# Side-chain chemistry of a minibinder against a bacterial pleckstrin homology domain

A glycine-rich loop is an awkward surface to bind, because it offers few side chains to grip and much of its polarity lies in the backbone. This site, on a pleckstrin homology domain-containing protein from Bacillota, combines such a loop with aromatic residues and neighbouring lysine-bearing strands. The binder has 67 residues and meets it with two helices.

Target sequence: MYKFDCVEINDDLDLFQIKQGTLGTFKINDIKNIKIAYEQADFKGKTKPFLHQYIGGASFFTAMEPKIYVGIKIITKTDEILAIYISNTPVLFNSSLYLNDEKIAKKVLKKFNTIIEQKKVV

Starting binder sequence: GPLTPEEKEAFTKRFFKKFSQQLSALLNYIKDALEELGKPSKEQLDIIRSHRQMLINDYEGFLKIVA

Predicted structure:
């Protein structure tokens, strides 16, 4: 059992429970694709998860960057999208909060990838 | 006045750092749309077109400054 604030992973049971995002319990074996993703904060909860991904932010010549949520996007074998949000609050790109949330997202993704790869070997 | 060579080099580095991040993010967005549905949805196409136009405008603005 691996516990993060945003998700709990039980590799013995082939399950994970999303605590922030698409709430529920899901099978690890149902994961088709898993990656870190970034969502523009103004759209969180209003559209499909990660439809409005952070695409480099505003124009280079603009003073304001949009805030984002750092997360993990999962596509299931039935083509459903699941979201795990690492960020509790919206963060500015390259801020210290962003860098910390990205570090956590990388740890979560690495744990999922390790478990998925181990299951392929058996 | 016009930029010194040192100012042009620093500006170019800052510009292309953001420009390449934005271009990579746009390409990944397109790749994700293709993986999900085989083609972008109408909503995704609007987002792609808008971001593409922003990148074009940024590059044209960059050229006006460093030319």
């Amino acid at each position: 059992m691996y516990k993060f604030d945003c998700v709990e992973i039980n590799d013995d049971l082939d399950l994970f429970q999303i605590k922030q995002g698409t709430l529920g319990t899901f099978k690890i074996n149902d994961i088709k694709n898993i990656k870190i993703a970034y969502e523009q904060a103004d759209f969180k909860g209003k559209t499909k998860p990660f439809l409005h991904q952070y695409i480099g932010g505003a124009s280079f010549f603009t003073a304001m960057e949009p805030k984002i949520y750092v997360g993990i996007k999962i596509i299931t074998k039935t083509d459903e999208i699941l979201a795990i949000y690492i960020s509790n609050t919206p963060v500015l790109f390259n801020s210290s909060l962003y860098l910390n949330d990205e570090k956590i997202a990388k740890k979560v993704l690495k744990k999922f990838n390790t478990i998925i790869e181990q299951k392929k070997v058996v | 006045g016009p930029l010194t060579p040192e100012e042009k080099e620093a500006f170019t580095k800052r510009f292309f750092k953001k420009f390449s991040q934005q271009l990579s993010a746009l390409l990944n967005y397109i790749k994700d749309a293709l993986e999900e549905l085989g083609k972008p949805s109408k909503e995704q196409l609007d987002i792609i077109r808008s971001h593409r136009q922003m990148l074009i405008n940024d590059y044209e603005g960059f050229l006006k400054i460093v030319a």

Nothing is measured in a laboratory: the structures and the effect of every edit are computed predictions. Each variant is made from the best design so far, called the working design, and is compared with it. Edits are always to the binder, and target residues are labelled as such.

## Helix 2 along the glycine-rich loop

M54A shortens a helix 2 methionine that rests against target A58 and S59. Predicted binding is reduced, and the edit is dropped. The variant has no reliable modelled pose, so its contacts cannot be read, but alanine probably leaves too much space beside the loop.

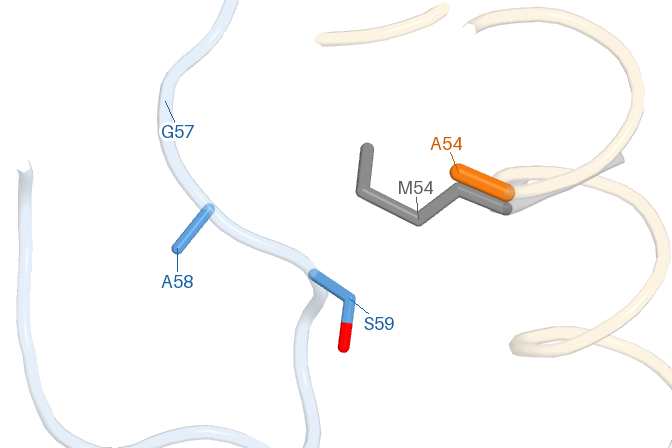
M54A near target G57, A58 and S59, with the old side chain in gray, the new one in orange and target residues in blue. Dashes in these pictures mark polar contacts in a single prediction; the text follows the consensus of the predictions, so the two can differ.

H51R replaces a histidine that lies against target I55 and hydrogen-bonds to its backbone. Predicted binding is improved, and this variant becomes the working design. Arginine keeps both interactions and also bonds to the backbone of target G57, although binder K18 and D58 each lose a contact. A long side chain ending in several hydrogen-bond donors plausibly suits the exposed carbonyls.

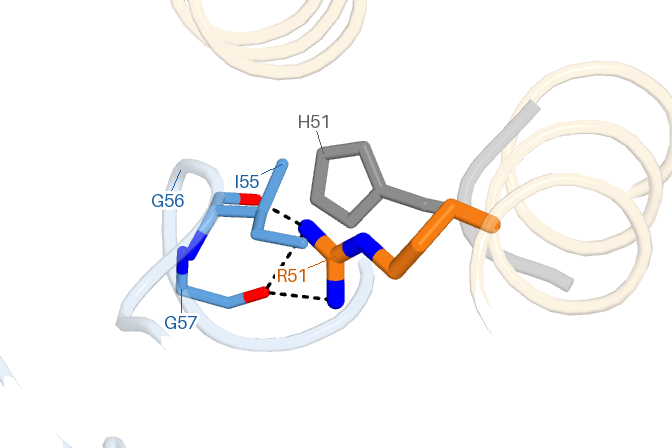
H51R beside target I55, G56 and G57.

## Charged positions across the interface

K18M alters a helix 1 lysine that packs against target F60, bonds to the backbone of target A58 and forms a salt bridge with target E65. The edit is expected to reduce affinity sharply and is discarded. No pose can be assigned with confidence. Methionine has similar reach but no charged amine, which suggests that packing alone is insufficient here.

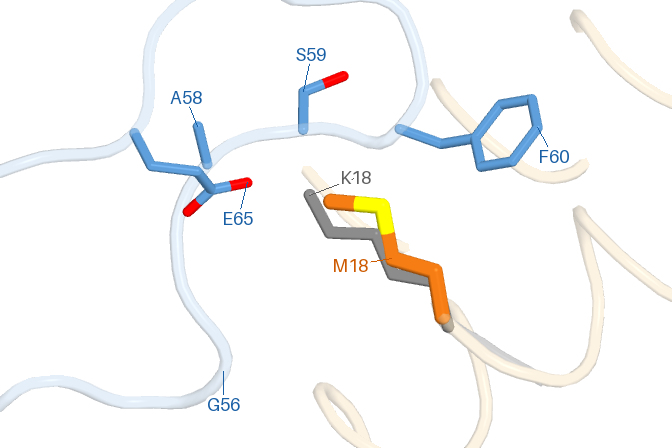
K18M, laid onto the earlier design's pose, with target A58, F60 and E65.

E43Q neutralizes a helix 2 glutamate that touches target L51. Predicted binding is reduced, so E43 stays. Glutamine touches the same leucine, and the contacts do not explain the loss.

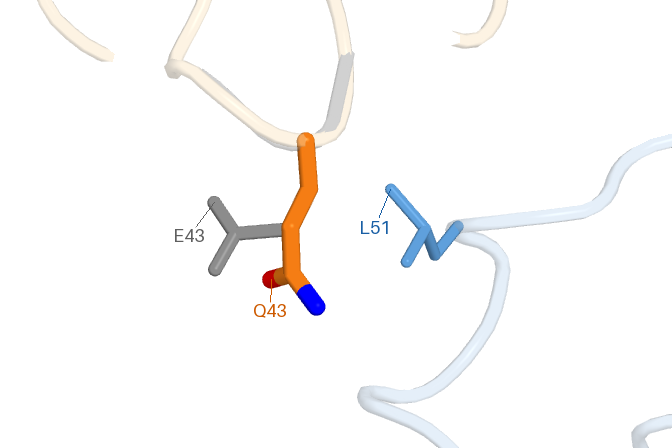
E43Q next to target L51.

K18V puts a short, branched residue in place of the lysine that engages target A58, F60 and E65. Predicted binding is greatly reduced, and the lysine is retained. Valine still meets target F60, but the salt bridge and backbone bond disappear, and binder R14 and Q22 lose contacts as the interface rearranges. Both replacements for K18 point to the amine as the likely requirement.

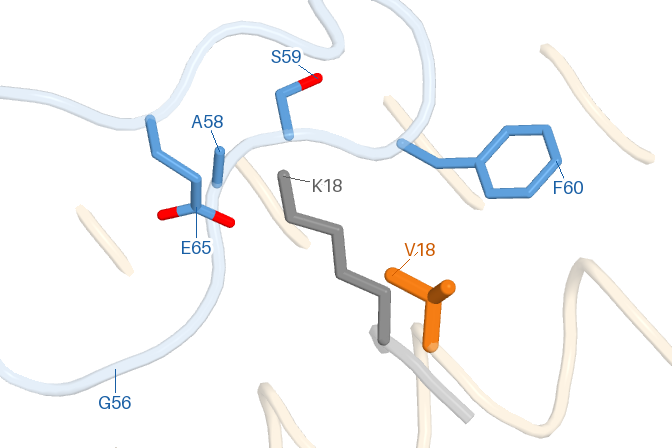
K18V with target A58, F60 and E65.

E35L removes a helix 1 carboxylate that pairs with target K35. This change is expected to reduce affinity and is set aside. Leucine finds no stable partner on the target, so the variant appears to surrender a salt bridge without gaining any packing.

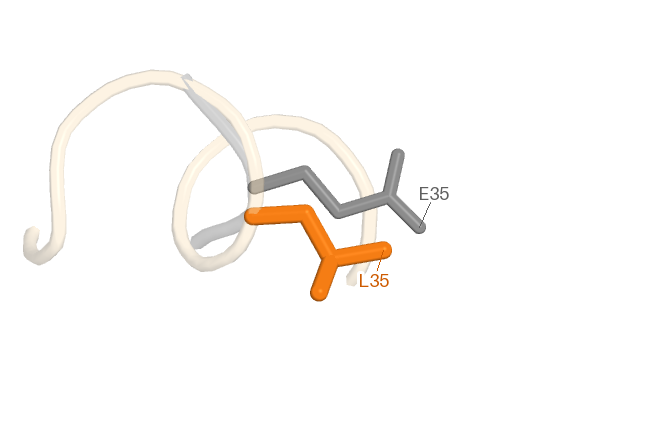
E35L, with the old binder laid onto the new pose and no target residue close enough to be drawn.

## Around the phenylalanine pair and the loop's isoleucine

F62Y adds a hydroxyl to a helix 2 ring that only grazes target F61. Predicted binding is improved, and Y62 joins R51 in the working design. The tyrosine's contact is just as marginal, leaving the gain unexplained by the interface contacts.

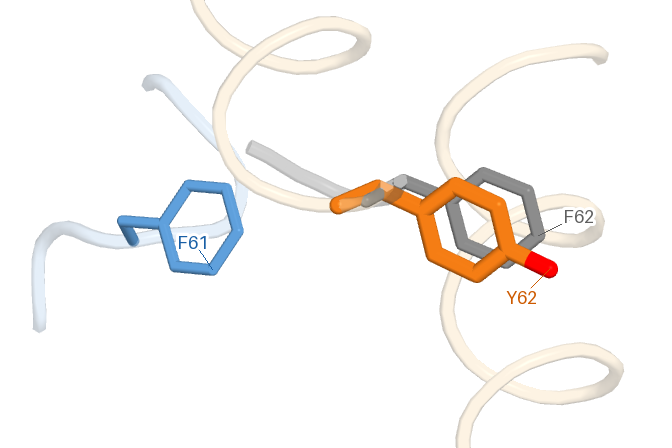
F62Y near target F61.

A25D introduces a carboxylate where a helix 1 alanine sits against target I55. Predicted binding is essentially unchanged, and the working design keeps alanine. Aspartate maintains that contact, touches target G56 and bonds to its backbone. The cost of stripping water from the charge may offset the new bond.

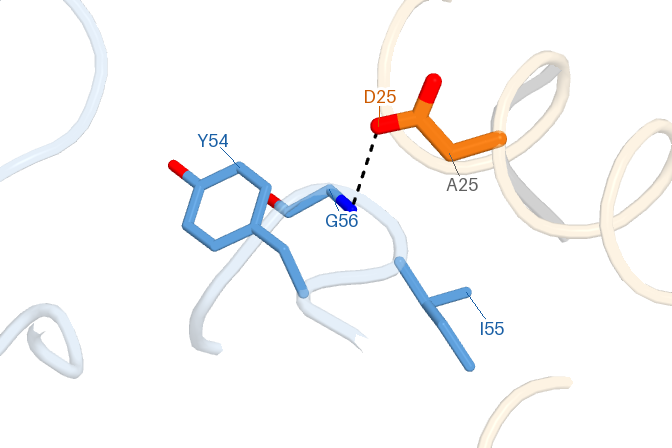
A25D beside target Y54, I55 and G56.

F15H exchanges a helix 1 phenylalanine, packed against target F60, for a smaller, polar ring. Predicted binding is reduced, and the edit is not kept. Histidine still reaches target F60, and binder K18 and D58 even gain contacts. The likely difference is the quality of packing, since phenylalanine offers a larger nonpolar face.

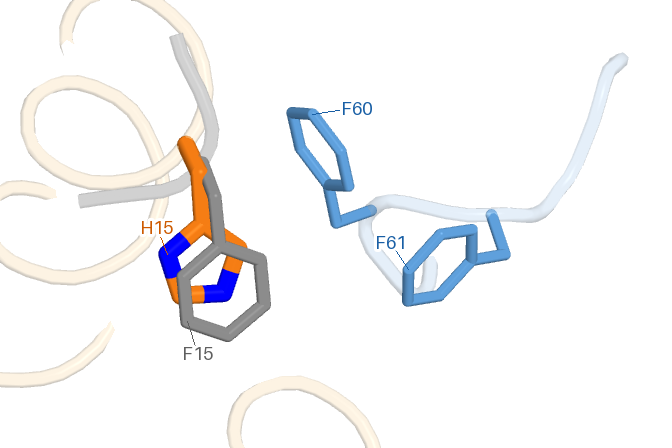
F15H with target F60 and F61.

I65V trims one carbon from a helix 2 residue in contact with target F61. The edit is expected to leave affinity about the same, and I65 remains. Valine scarcely reaches the ring, suggesting that this peripheral contact contributes little.

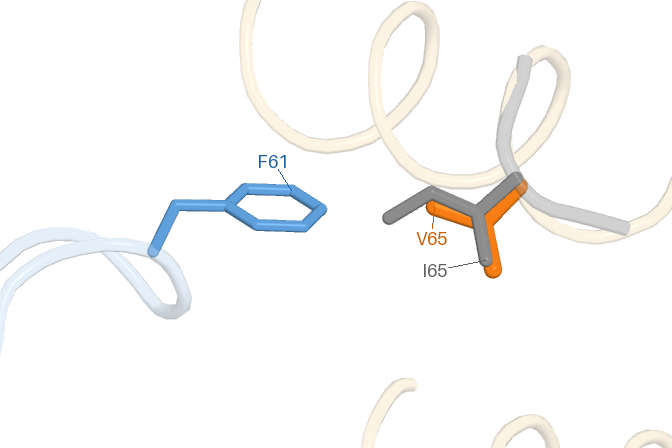
I65V near target F61.

## The loop-facing side of helix 2

R51Y replaces the arginine that leans on target I55 and bonds to the backbone of target I55 and G57. Predicted binding is reduced, so arginine stays. Tyrosine packs against target I55 and G56 and bonds to the backbone of target G56 and G57, while binder E36 loses its salt bridge with target K35. Backbone bonding alone therefore seems insufficient, and arginine's charge or flexibility may also matter.

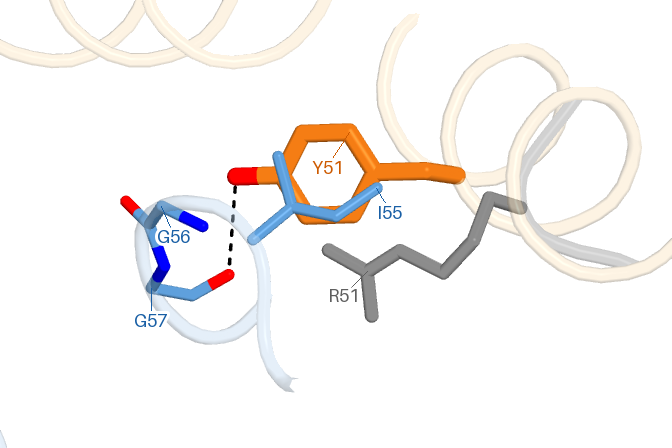
R51Y beside target I55, G56 and G57.

M54A is now made in the design carrying R51 and Y62, where the methionine contacts target S59. Predicted binding is strongly reduced, and the edit is rejected. Alanine makes no lasting contact with the target. Binder R14 loses target F60 and binder Q22 loses its bond to target G57, despite new contacts from binder K18 and D58. The methionine's bulk may help seat the loop against both helices.

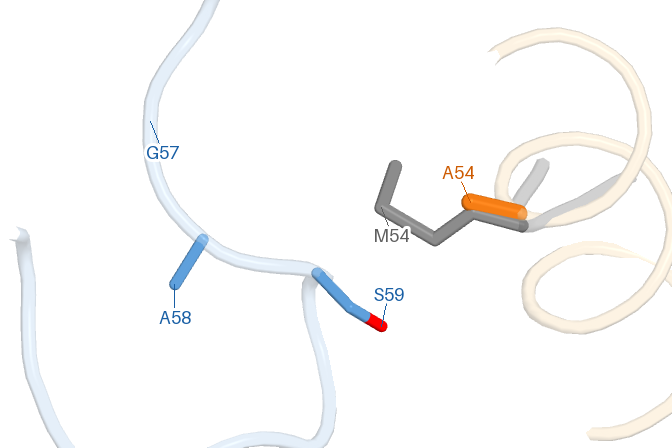
M54A near target G57, A58 and S59.

G61R adds a long side chain at a helix 2 glycine that makes only glancing contact with target F61. This edit is expected to enhance affinity, and the working design now carries H51R/G61R/F62Y. Arginine packs against the target ring. The added contact may account for the gain, as may arginine's greater tendency to form helix.

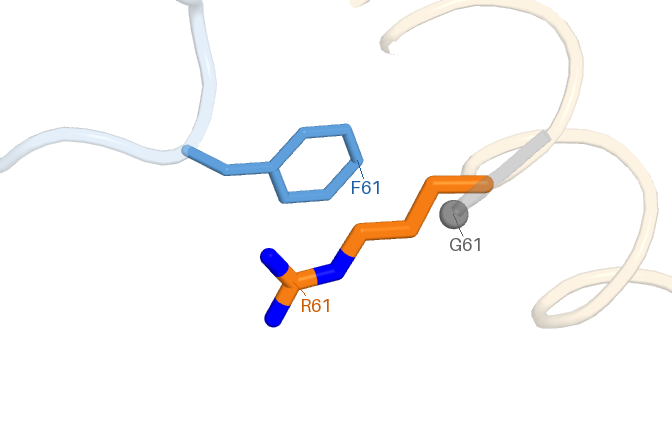
G61R next to target F61.

## Hydrogen bonding and fit along the loop

A25V enlarges the alanine that abuts target I55. Predicted binding is greatly reduced, and alanine is kept. Valine still touches target I55, but binder L26 no longer does, binder Q22 loses its bond to target G57, and binder I47 parts from target H52. Because aspartate was tolerated in an earlier working design, the likely problem is branching close to the helix backbone rather than size alone.

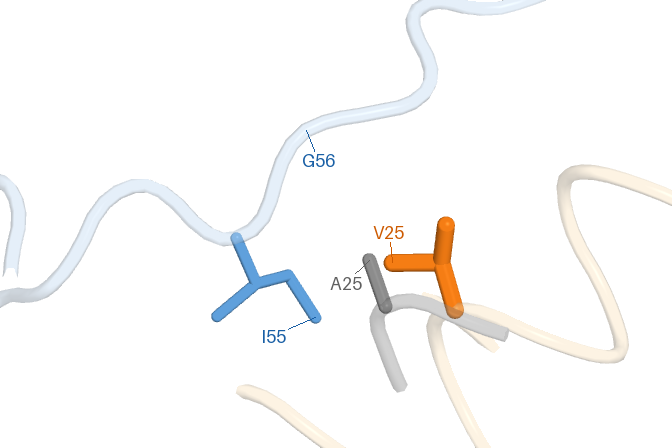
A25V beside target I55 and G56.

R51H restores the original histidine in place of the arginine bonded to the backbone of target I55 and G57. The reversion is expected to reduce affinity markedly and is not adopted. Histidine retains packing against target I55 but makes neither bond, and binder F15, D32 and E36 also lose contacts. As with tyrosine, a ring seems a poor substitute for arginine's flexible, charged side chain.

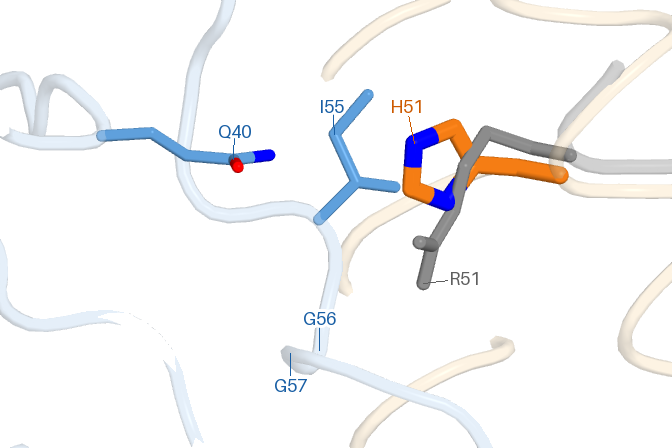
R51H with target I55, G56 and G57.

Q22N shortens a helix 1 glutamine that touches target G56 and bonds to the backbone of target G56, G57 and A58. Predicted binding is reduced by a wide margin, so Q22 stays. Asparagine still touches target G56 but bonds only to target A58. Binder K18 loses its own bond to that residue, and binder L26 loses target I55. The amide apparently needs glutamine's reach to span the loop.

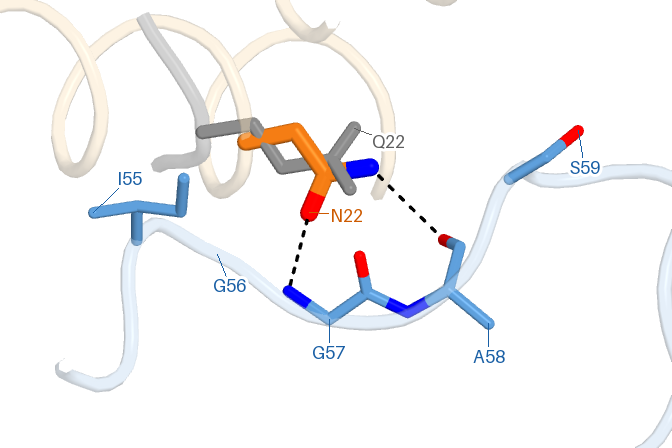
Q22N alongside target G56, G57 and A58.

D58E lengthens a helix 2 aspartate that bonds to target S59 and the backbone of target F60, and packs against target S59 and F61. Predicted binding is reduced, and aspartate is retained. Glutamate makes the same contacts, but binder Q22 loses its bonds to target G56 and G57. The extra methylene may nudge the loop away from helix 1.

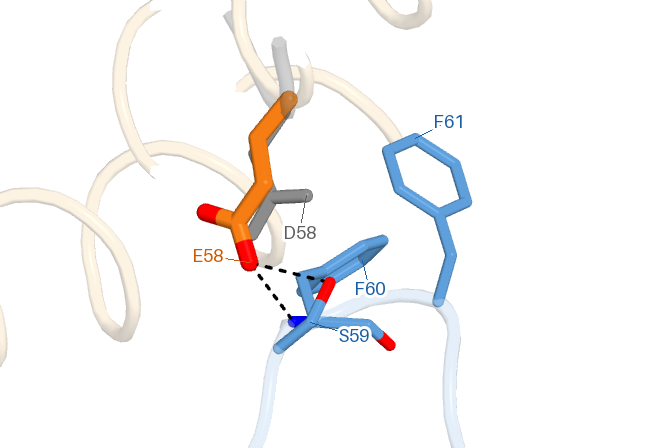
D58E with target S59, F60 and F61.

## What the target favors

The best design overall carries H51R/G61R/F62Y. Its predicted binding is greatly improved over the start, and its interface is modelled with confidence.

Final binder sequence: GPLTPEEKEAFTKRFFKKFSQQLSALLNYIKDALEELGKPSKEQLDIIRSRRQMLINDYERYLKIVA

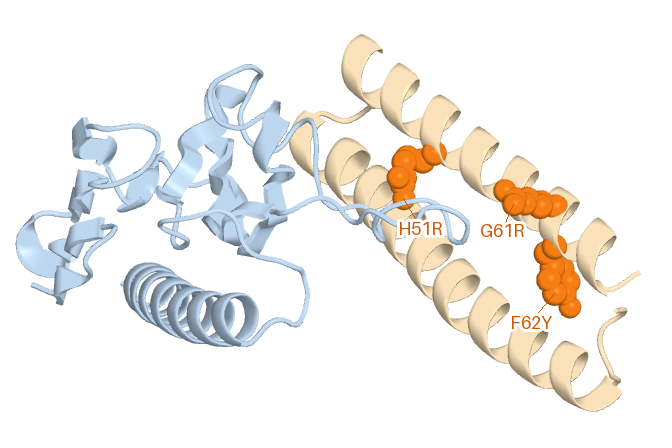
The final complex, with the target in pale blue, the binder in pale orange and side chains that differ from the start as orange spheres.

The predictions favor polar side chains of the right length along the target backbone from I55 to F60: lysine at binder position 18, which also pairs with target E65, glutamine at 22, arginine at 51 and aspartate at 58. They favor methionine over alanine at 54, beside target S59. Around target F60 and F61, they prefer phenylalanine at binder position 15 and arginine at 61, while 65 accepts isoleucine or valine. Glutamate is favored at binder position 35, opposite target K35. Binder Y62 and E43 are also preferred, for reasons the contacts do not reveal.

The changes predicted to weaken binding most are a nonpolar residue at binder position 18, a shorter amide at 22, valine at 25, histidine at 51 and alanine at 54. Even a conservative edit can disturb modelled contacts elsewhere, so the predictions favor side chains that fit the loop while leaving their neighbours' interactions intact.